Q: One tyrosine stands out at this site, an aromatic ring on a target helix with acidic residues on either side. The target is a DUF4142 domain-containing protein from Acidobacteriota, and the binder is a 67-residue minibinder. What does the tyrosine meet?
Target sequence: MIFLALICAAGPMPGFSATSAGPGQESLDYLTEQEVENVREAQLIDLRVKVFMKIAERRLLRAEDPQAPPANKDEADWGDLPSHSRADLLRQYGRAIEETITNFEEAYDRNPNDERLLKALTTFCEQTAPHLQRLDALRAKITEEATRQVLEQVLDDLKLAYDDARQSEEQFKLEQEQRTKEKKKS
Starting binder sequence: MERGRSKAQIILALALFYRRAFRGAGRERRRRAREAVREFFRAVRKSNDPESYERLFEEYKRKIREV

Backbone model:
């Protein structure tokens, strides 16, 4: 197996053991305390994807506008947006996407027939599609070469993840529709 | 009774394998791997033989590793 150890969704409470994230032992060390709690509470794959996509969205919002206001009451469970350099925010965005993919792998390995896989794929595709445009637009705001390199890698990785997730989502939808039609004919 | 994976399952499985295997790889190497992944998706979708899915999956895992 080329994949790293399966973790997080199987653990009872602490999903952040030394092996909880792939090759980077510190792949979740950037999370705020509230984000850690939100990840811990989301144990089903579709819920975990929503949480990690929110974590990614929060980094993108701050990368787009360093002066963005803190969360209002609609964001009560999330706390203030993280404050880091634009390069670090983009790196954290990429790490959140990679952790989302790791969670897909773990959910698939536990149960390839998990009915929540389609819901999770749909959420991922719906949320990453606008991120592609927003990250592309962010290119015009970046003049530092190191930050530009981070942005380009994040964009390339997200495009691939999005395209692959769309292919999977479309095939899962087709197969679900086919099974529904077969049941009604019997 | 145990059965082989569906098209949807095998497509997702290879996408997950590719993403993990090429995390951190250089831009050109990832581009070549992506072409192999797309070729796999097309081959699986066109197949009418469920037994072929696992053979294609193992074939394309090897192709991707060799990129």
């Amino acid at each position: 197996m080329i994949f790293l150890a399966l973790i997080c969704a199987a653990g009872p409470m602490p999903g952040f053991s030394a092996t909880s994230a792939g090759p980077g032992q510190e792949s979740l060390d950037y999370l705020t305390e509230q984000e850690v709690e939100n990840v811990r509470e989301a144990q089903l794959i579709d819920l975990r994807v929503k949480v990690f996509m929110k974590i990614a969205e929060r980094r993108l919002l701050r990368a787009e506008d360093p002066q963005a206001p803190p969360a209002n009451k609609d964001e009560a469970d999330w706390g203030d947006l993280p404050s880091h350099s634009r390069a670090d925010l983009l790196r954290q965005y990429g790490r959140a996407i990679e952790e989302t993919i790791t969670n897909f792998e773990e959910a698939y390995d536990r149960n390839p027939n998990d009915e929540r896989l389609l819901k999770a794929l749909t959420t991922f595709c719906e949320q990453t599609a606008p991120h592609l445009q927003r990250l592309d637009a962010l290119r015009a705001k970046i003049t530092e070469e190191a930050t530009r390199q981070v942005l380009e890698q994040v964009l390339d990785d997200l495009k691939l993840a999005y395209d692959d997730a769309r292919q999977s989502e479309e095939q899962f939808k087709l197969e679900q529709e086919q099974r529904t039609k077969e049941k009604k004919k019997s | 009774m145990e059965r082989g994976r569906s098209k949807a399952q095998i497509i997702l499985a290879l996408a997950l394998f590719y993403r993990r295997a090429f995390r951190g790889a250089g831009r050109e190497r990832r581009r070549r791997a992506r072409e192999a992944v797309r070729e796999f998706f097309r081959a699986v979708r066109k197949s009418n033989d469920p037994e072929s899915y696992e053979r294609l999956f193992e074939e394309y895992k090897r192709k991707i590793r060799e990129v």

A: It is the target's Y108. In the starting design, the binder's R5 and Q9 hydrogen-bond to it, while L12, A13 and L16 pack against it. Around it, binder arginines pair with target acids such as E98, E105 and D157. Structures and binding outcomes here are all computed; none has been measured.

Q: Start with helix 1, where L16→T and F17→Y are made together. Does the pair sacrifice predicted binding strength?

A: Yes, much of the predicted strength is sacrificed, so the working design stays as it was. L16 packs on the target's F104, E105 and Y108, while F17 has no steady target contact. With both mutations, the model no longer settles on a confident pose. Threonine is smaller and more polar than leucine, which probably suits this partly aromatic patch less well, though the trial doesn't separate the two changes.

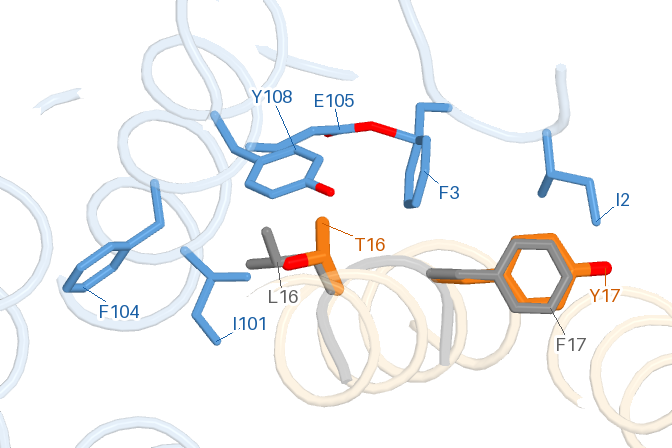
L16→T and F17→Y laid onto the earlier design's pose, with old side chains gray, new ones orange and target residues, including F104, E105 and Y108, blue. Each close-up shows one of several predicted models, with close polar atoms joined by dashes; a bond that most other predictions lack is treated as absent in the text.

Q: Next is S6→T, in the loop before helix 1. Which way does the predicted affinity for the target move?

A: Upward, so T6 is carried forward. S6 hydrogen-bonds to the target's E175, and T6 keeps that bond. The neighbouring A8 also gains packing on E175. Threonine has the same hydroxyl as serine plus a methyl group, and that small extra bulk may help at this edge.

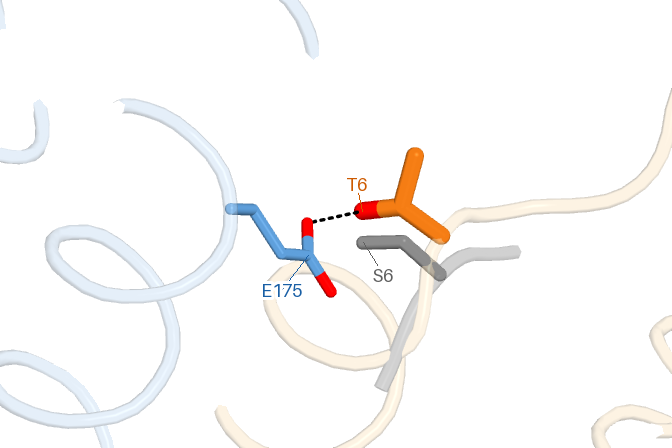
S6→T beside the target's E175.

Q: Back on helix 1, take I11→V with L16→W. Do they weaken or strengthen predicted binding?

A: They weaken it greatly, and the working design is unchanged. I11 packs on the target's Q171, and L16 on F104 and E105. The double variant has no reliable predicted pose, so its new contacts can't be read. Tryptophan is much bulkier than leucine and may not fit the space at 16, but the smaller valine could also contribute.

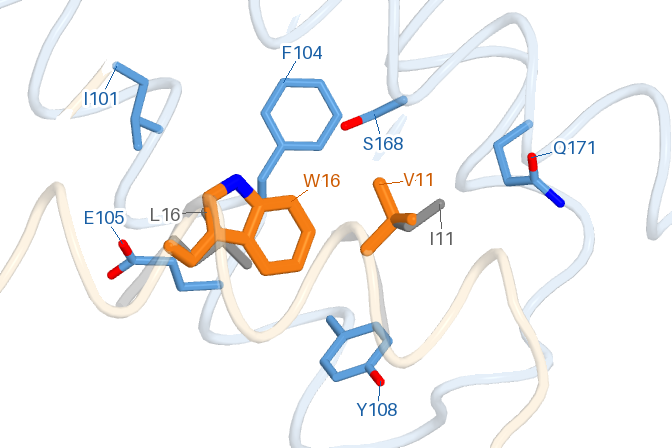
I11→V and L16→W near the target's F104, E105, Y108 and Q171.

Q: What about R5→H in the loop together with K7→R at the start of helix 1: harmful or helpful to the modelled complex?

A: Harmful, by a wide margin, so neither is kept. R5 hydrogen-bonds to the target's Y108. K7 packs on Q171, and its backbone hydrogen-bonds to E175. The variant yields no pose the model trusts. Histidine is shorter than arginine and may not reach Y108 as well, but the blame can't be divided between the two mutations.

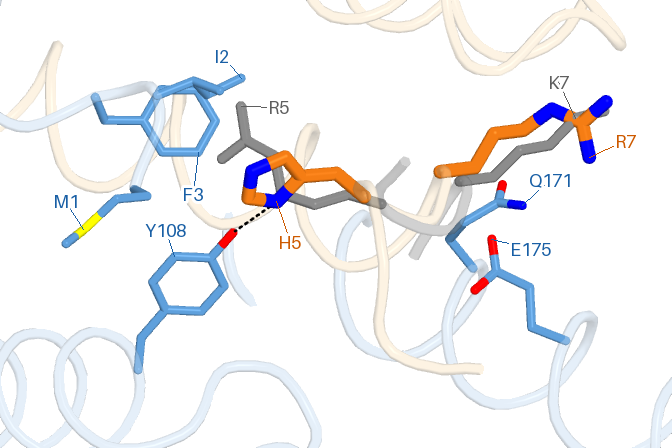
R5→H and K7→R near the target's Y108, Q171 and E175.

Q: Now L12→M alone, midway along helix 1. Pick the word for its predicted binding: stronger or weaker?

A: Weaker, so L12 stays. Leucine packs on the target's Y108, S168 and F172. Methionine keeps Y108 and F172 and adds F104, but loses S168, and A8 loses its packing on E175. Methionine's longer, more flexible chain may fill this spot less neatly.

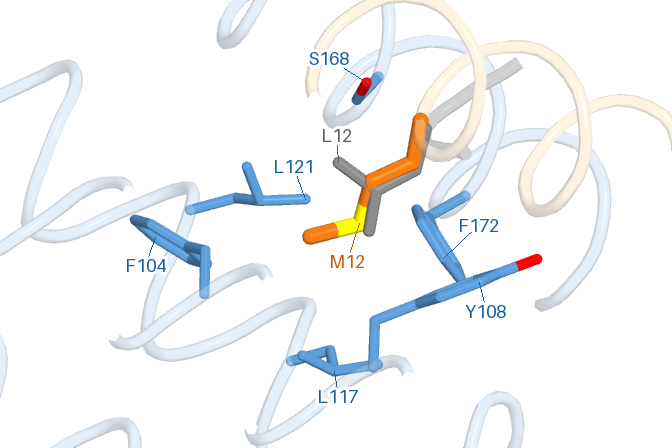
L12→M among the target's F104, Y108, S168 and F172.

Q: A13→G is in helix 1 and R27→P in helix 2. Does making both sacrifice predicted strength?

A: No, the predicted strength improves, and both are carried forward. A13 packs on the target's Y108, and G13 has only marginal contact with it. R27 has a salt bridge with D156, which P27 cannot form. Elsewhere Q9 gains packing on F172 and L12 on L121, while R19 loses a hydrogen bond to the backbone of D157. These mixed contacts don't clearly explain the gain, nor show which mutation matters.

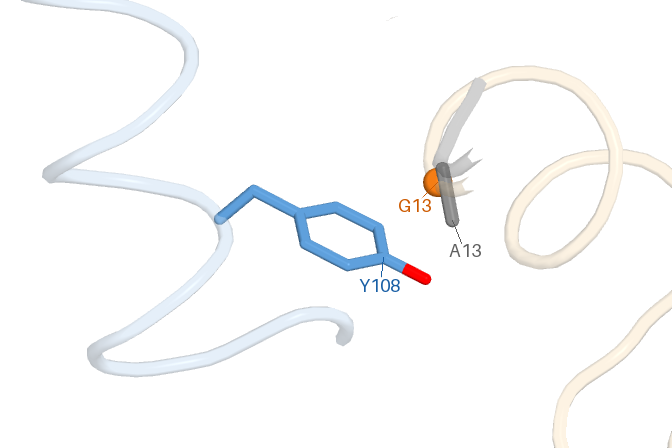
A13→G facing the target's Y108.

Q: Try L16→K on helix 1 with F41→Y on helix 2. Which direction does predicted affinity take?

A: Sharply downward, so the working design keeps L16 and F41. L16 packs on the target's F104, E105 and Y108. K16 packs only on E105, though it adds a salt bridge with D109. Y41 gains a hydrogen bond to D164, but the whole pose shifts, and R5 and Q9 lose hydrogen bonds, including those to Y108. A charged lysine probably suits the aromatic part of this patch poorly. This trial alone can't clear Y41.

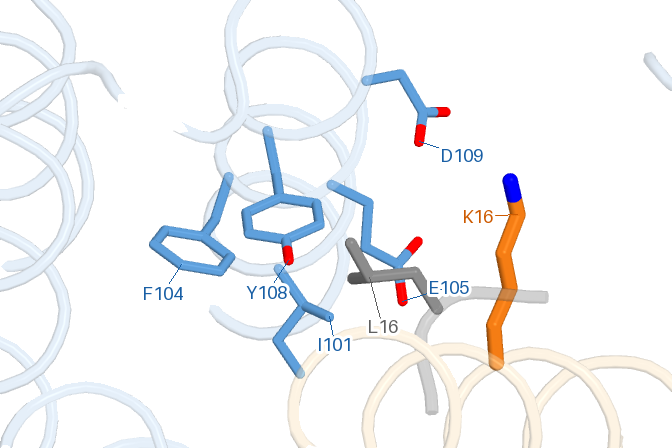
L16→K near the target's F104, E105, Y108 and D109.

Q: And F41→Y without the change at 16: does it weaken or strengthen predicted binding?

A: It strengthens it, and Y41 joins the working design. F41 packs on the target's Q167. Y41 keeps that packing and adds a hydrogen bond to D164, while R34 gains a salt bridge with the same acid. Tyrosine keeps the aromatic ring and adds a polar hydroxyl, a likely advantage beside an acid. The result also points to L16→K as the source of the harm in the previous pair.

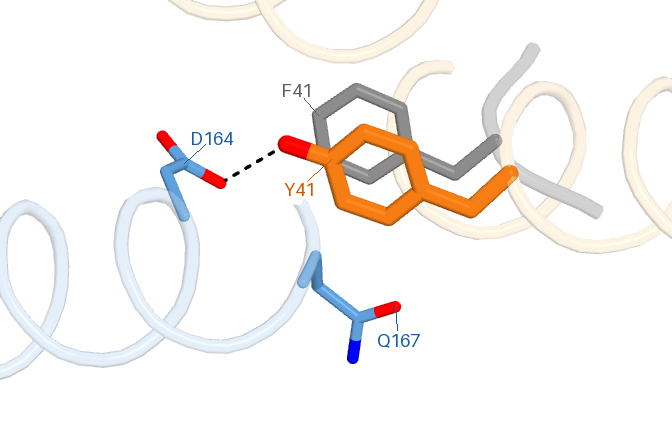
F41→Y beside the target's D164 and Q167.

Q: Position 7 returns, this time as K7→L alone. Is it harmful or helpful to the predicted complex?

A: Harmful, so K7 stays. The contacts at 7 look the same: both side chains pack on the target's Q171, and both backbones hydrogen-bond to E175. The losses are elsewhere, as Y41 gives up its hydrogen bond to D164 and R45 one to the backbone of Q167. Those may account for the drop, but position 7's own contacts don't explain it.

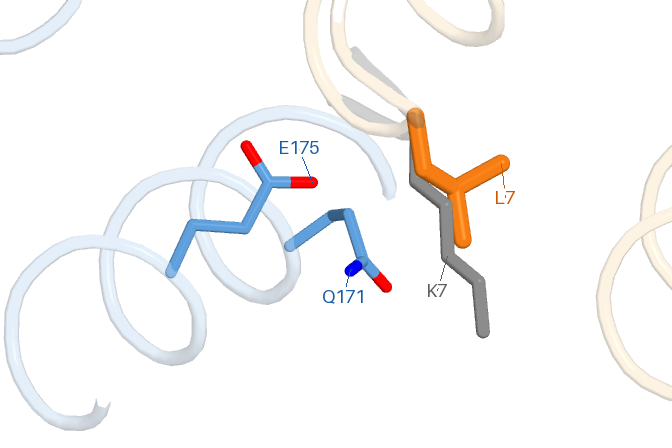
K7→L near the target's Q171 and E175.

Q: Consider Q9→K on helix 1 with R34→I on helix 2. Would the predicted binding be stronger or weaker?

A: Far weaker, and the working design stands. Q9's backbone hydrogen-bonds to the target's Y108, and its side chain to N113 and the backbone of P112. R34 packs on L160 and forms salt bridges with D163 and D164. The variant has no dependable pose. Isoleucine has no charge to offer those two acids, a plausible part of the loss, but Q9→K may matter as much.

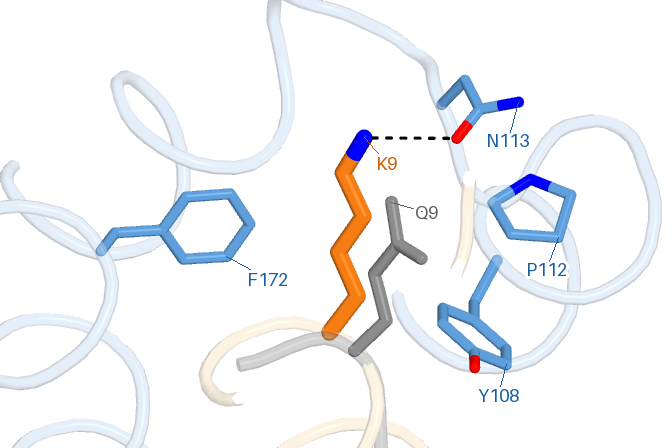
Q9→K near the target's Y108, P112, N113 and F172.

Q: R23→W lies in the loop between the helices, and R38→H in helix 2. Do they sacrifice predicted strength?

A: Yes, predicted strength is sacrificed, so both arginines remain. R23 forms salt bridges with the target's E98 and E105. W23 instead packs on G94, I97, E98, I101 and D157 and hydrogen-bonds to E98. R38's salt bridge with D163 fades to slight contact with H38, and R19 loses its bridge with E98. The extra packing apparently doesn't repay the lost charge pairing, though the two mutations aren't separated.

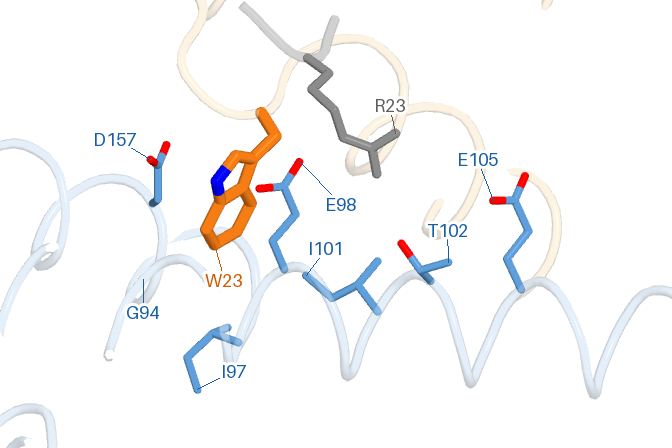
R23→W among the target's G94, I97, E98, I101 and D157.

Q: L12→M comes up again, now with R30→Q on helix 2. Which way does the predicted affinity move?

A: Nowhere; it stays about level, and neither mutation is adopted. M12 keeps L12's packing on the target's Y108, L121, S168 and F172 and adds F104 and L117. Q30 loses R30's salt bridge with D157. Added packing may offset the lost charge pair, but the trial can't confirm that.

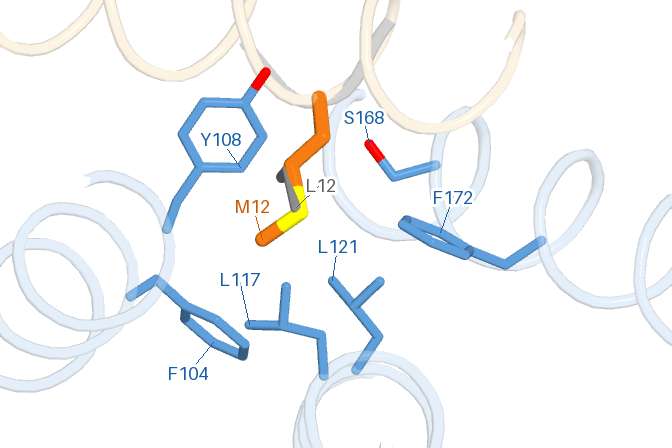
L12→M among the target's F104, Y108, L117, L121 and F172.

Q: R3→Q sits in the loop near the binder's start. Does it weaken or strengthen predicted binding?

A: Neither; it is predicted to be about equal, and R3 is retained. Neither side chain has a steady contact with the target, so the swap probably has little to act on.

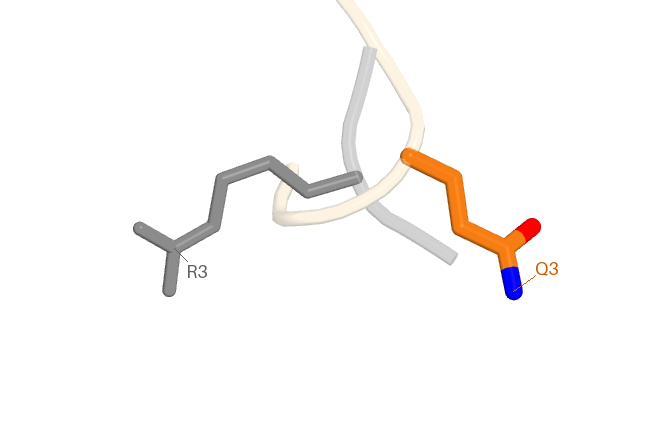
R3→Q, with no target residue close enough to be drawn.

Q: On helix 1, are L12→F and R20→A together harmful or helpful to the modelled complex?

A: Harmful, so neither is kept. F12 retains L12's packing on the target's Y108, L121, S168 and F172 and adds F104. R20 gives up a salt bridge with D109, and A20 packs on F3 instead. Alanine's lack of charge is a likely cost, although the bulkier phenylalanine can't be ruled out.

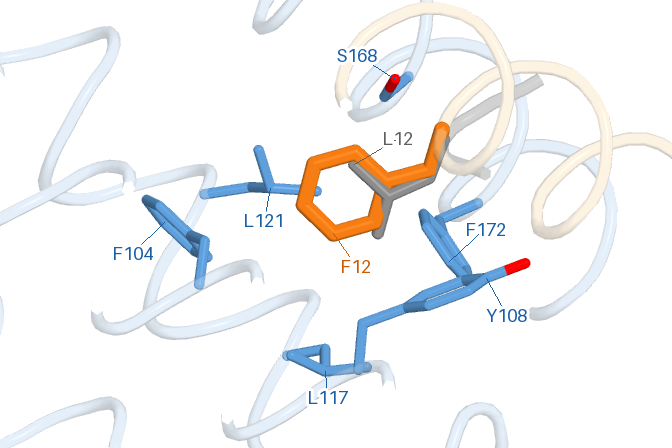
L12→F among the target's F104, Y108, L121, S168 and F172.

Q: Take K7→N on helix 1 with R23→Y in the loop. Stronger or weaker predicted binding?

A: Much weaker, leaving the working design unchanged. K7 packs on the target's Q171, with a backbone hydrogen bond to E175, and R23 bridges E98 and E105. No confident pose emerges for the pair. Tyrosine can't supply arginine's positive charge to those acids, which may be one cause, but K7→N is not excluded.

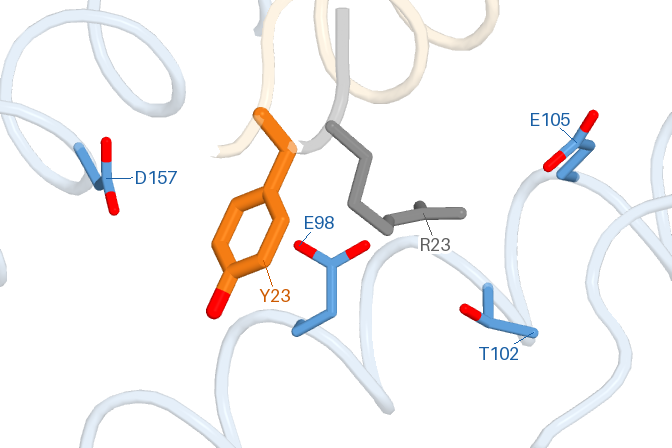
R23→Y near the target's E98, T102, E105 and D157.

Q: I10→V is on helix 1 and R30→K on helix 2. Do they sacrifice predicted strength?

A: No, predicted strength improves, and both are carried forward. I10 and V10 alike only graze the target's Y108. R30 has a salt bridge with D157, while K30 makes only slight contact there. The contacts don't explain the gain, and the two mutations can't be ranked.

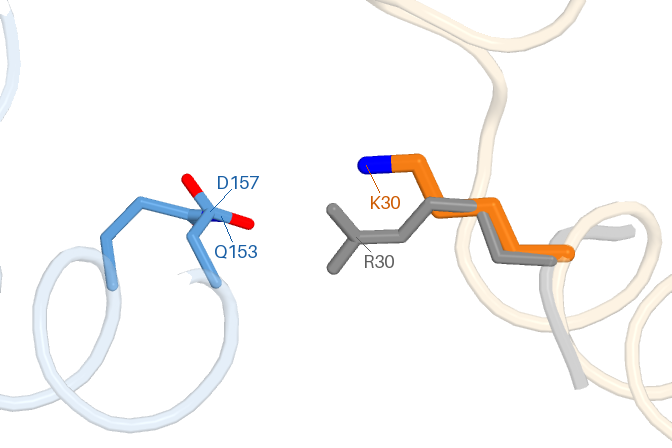
R30→K near the target's Q153 and D157.

Q: Which design is best overall, then?

A: The working design after that change, with T6, V10, G13, P27, K30 and Y41. It is predicted to bind far better than the start.
Final binder sequence: MERGRTKAQVILGLALFYRRAFRGAGPERKRRAREAVREFYRAVRKSNDPESYERLFEEYKRKIREV

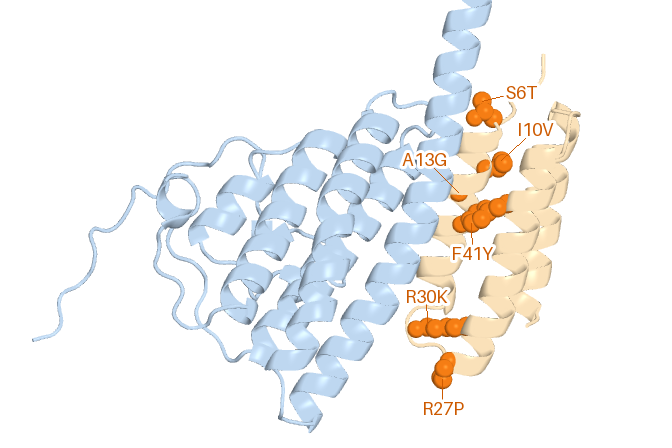
The whole final complex, target pale blue and binder pale orange, with the side chains that differ from the start as orange spheres.

Q: So what does this target want from a binder?

A: The predictions favor a mid-sized, nonpolar side chain at 16, against the target's F104, E105 and Y108. Threonine, tryptophan and lysine all came with large losses there, and lysine is the most clearly implicated. Leucine is also the safest choice at 12: methionine alone is worse, and no replacement tried there improves the design.

Around that core, the target's acids favor arginine at 19, 23, 34 and 38, and probably 20. Replacements at 20, 23, 34 and 38 came only in losing pairs, so their separate costs are uncertain, and 19 was never changed. Not every charge pair matters equally, since the contacts of R27 and R30 could be lost without a predicted penalty.

At 41, tyrosine is favored for its ring and its hydroxyl near D164. At 6, a small hydroxyl side chain suits E175, with threonine ahead of serine. Keep lysine at 7, where leucine alone is worse, and treat R5 and Q9 with care, because their replacements were tested only in pairs that failed badly. Above all, avoid putting charge at 16 or trading the arginines that face acids for neutral side chains without testing each change alone.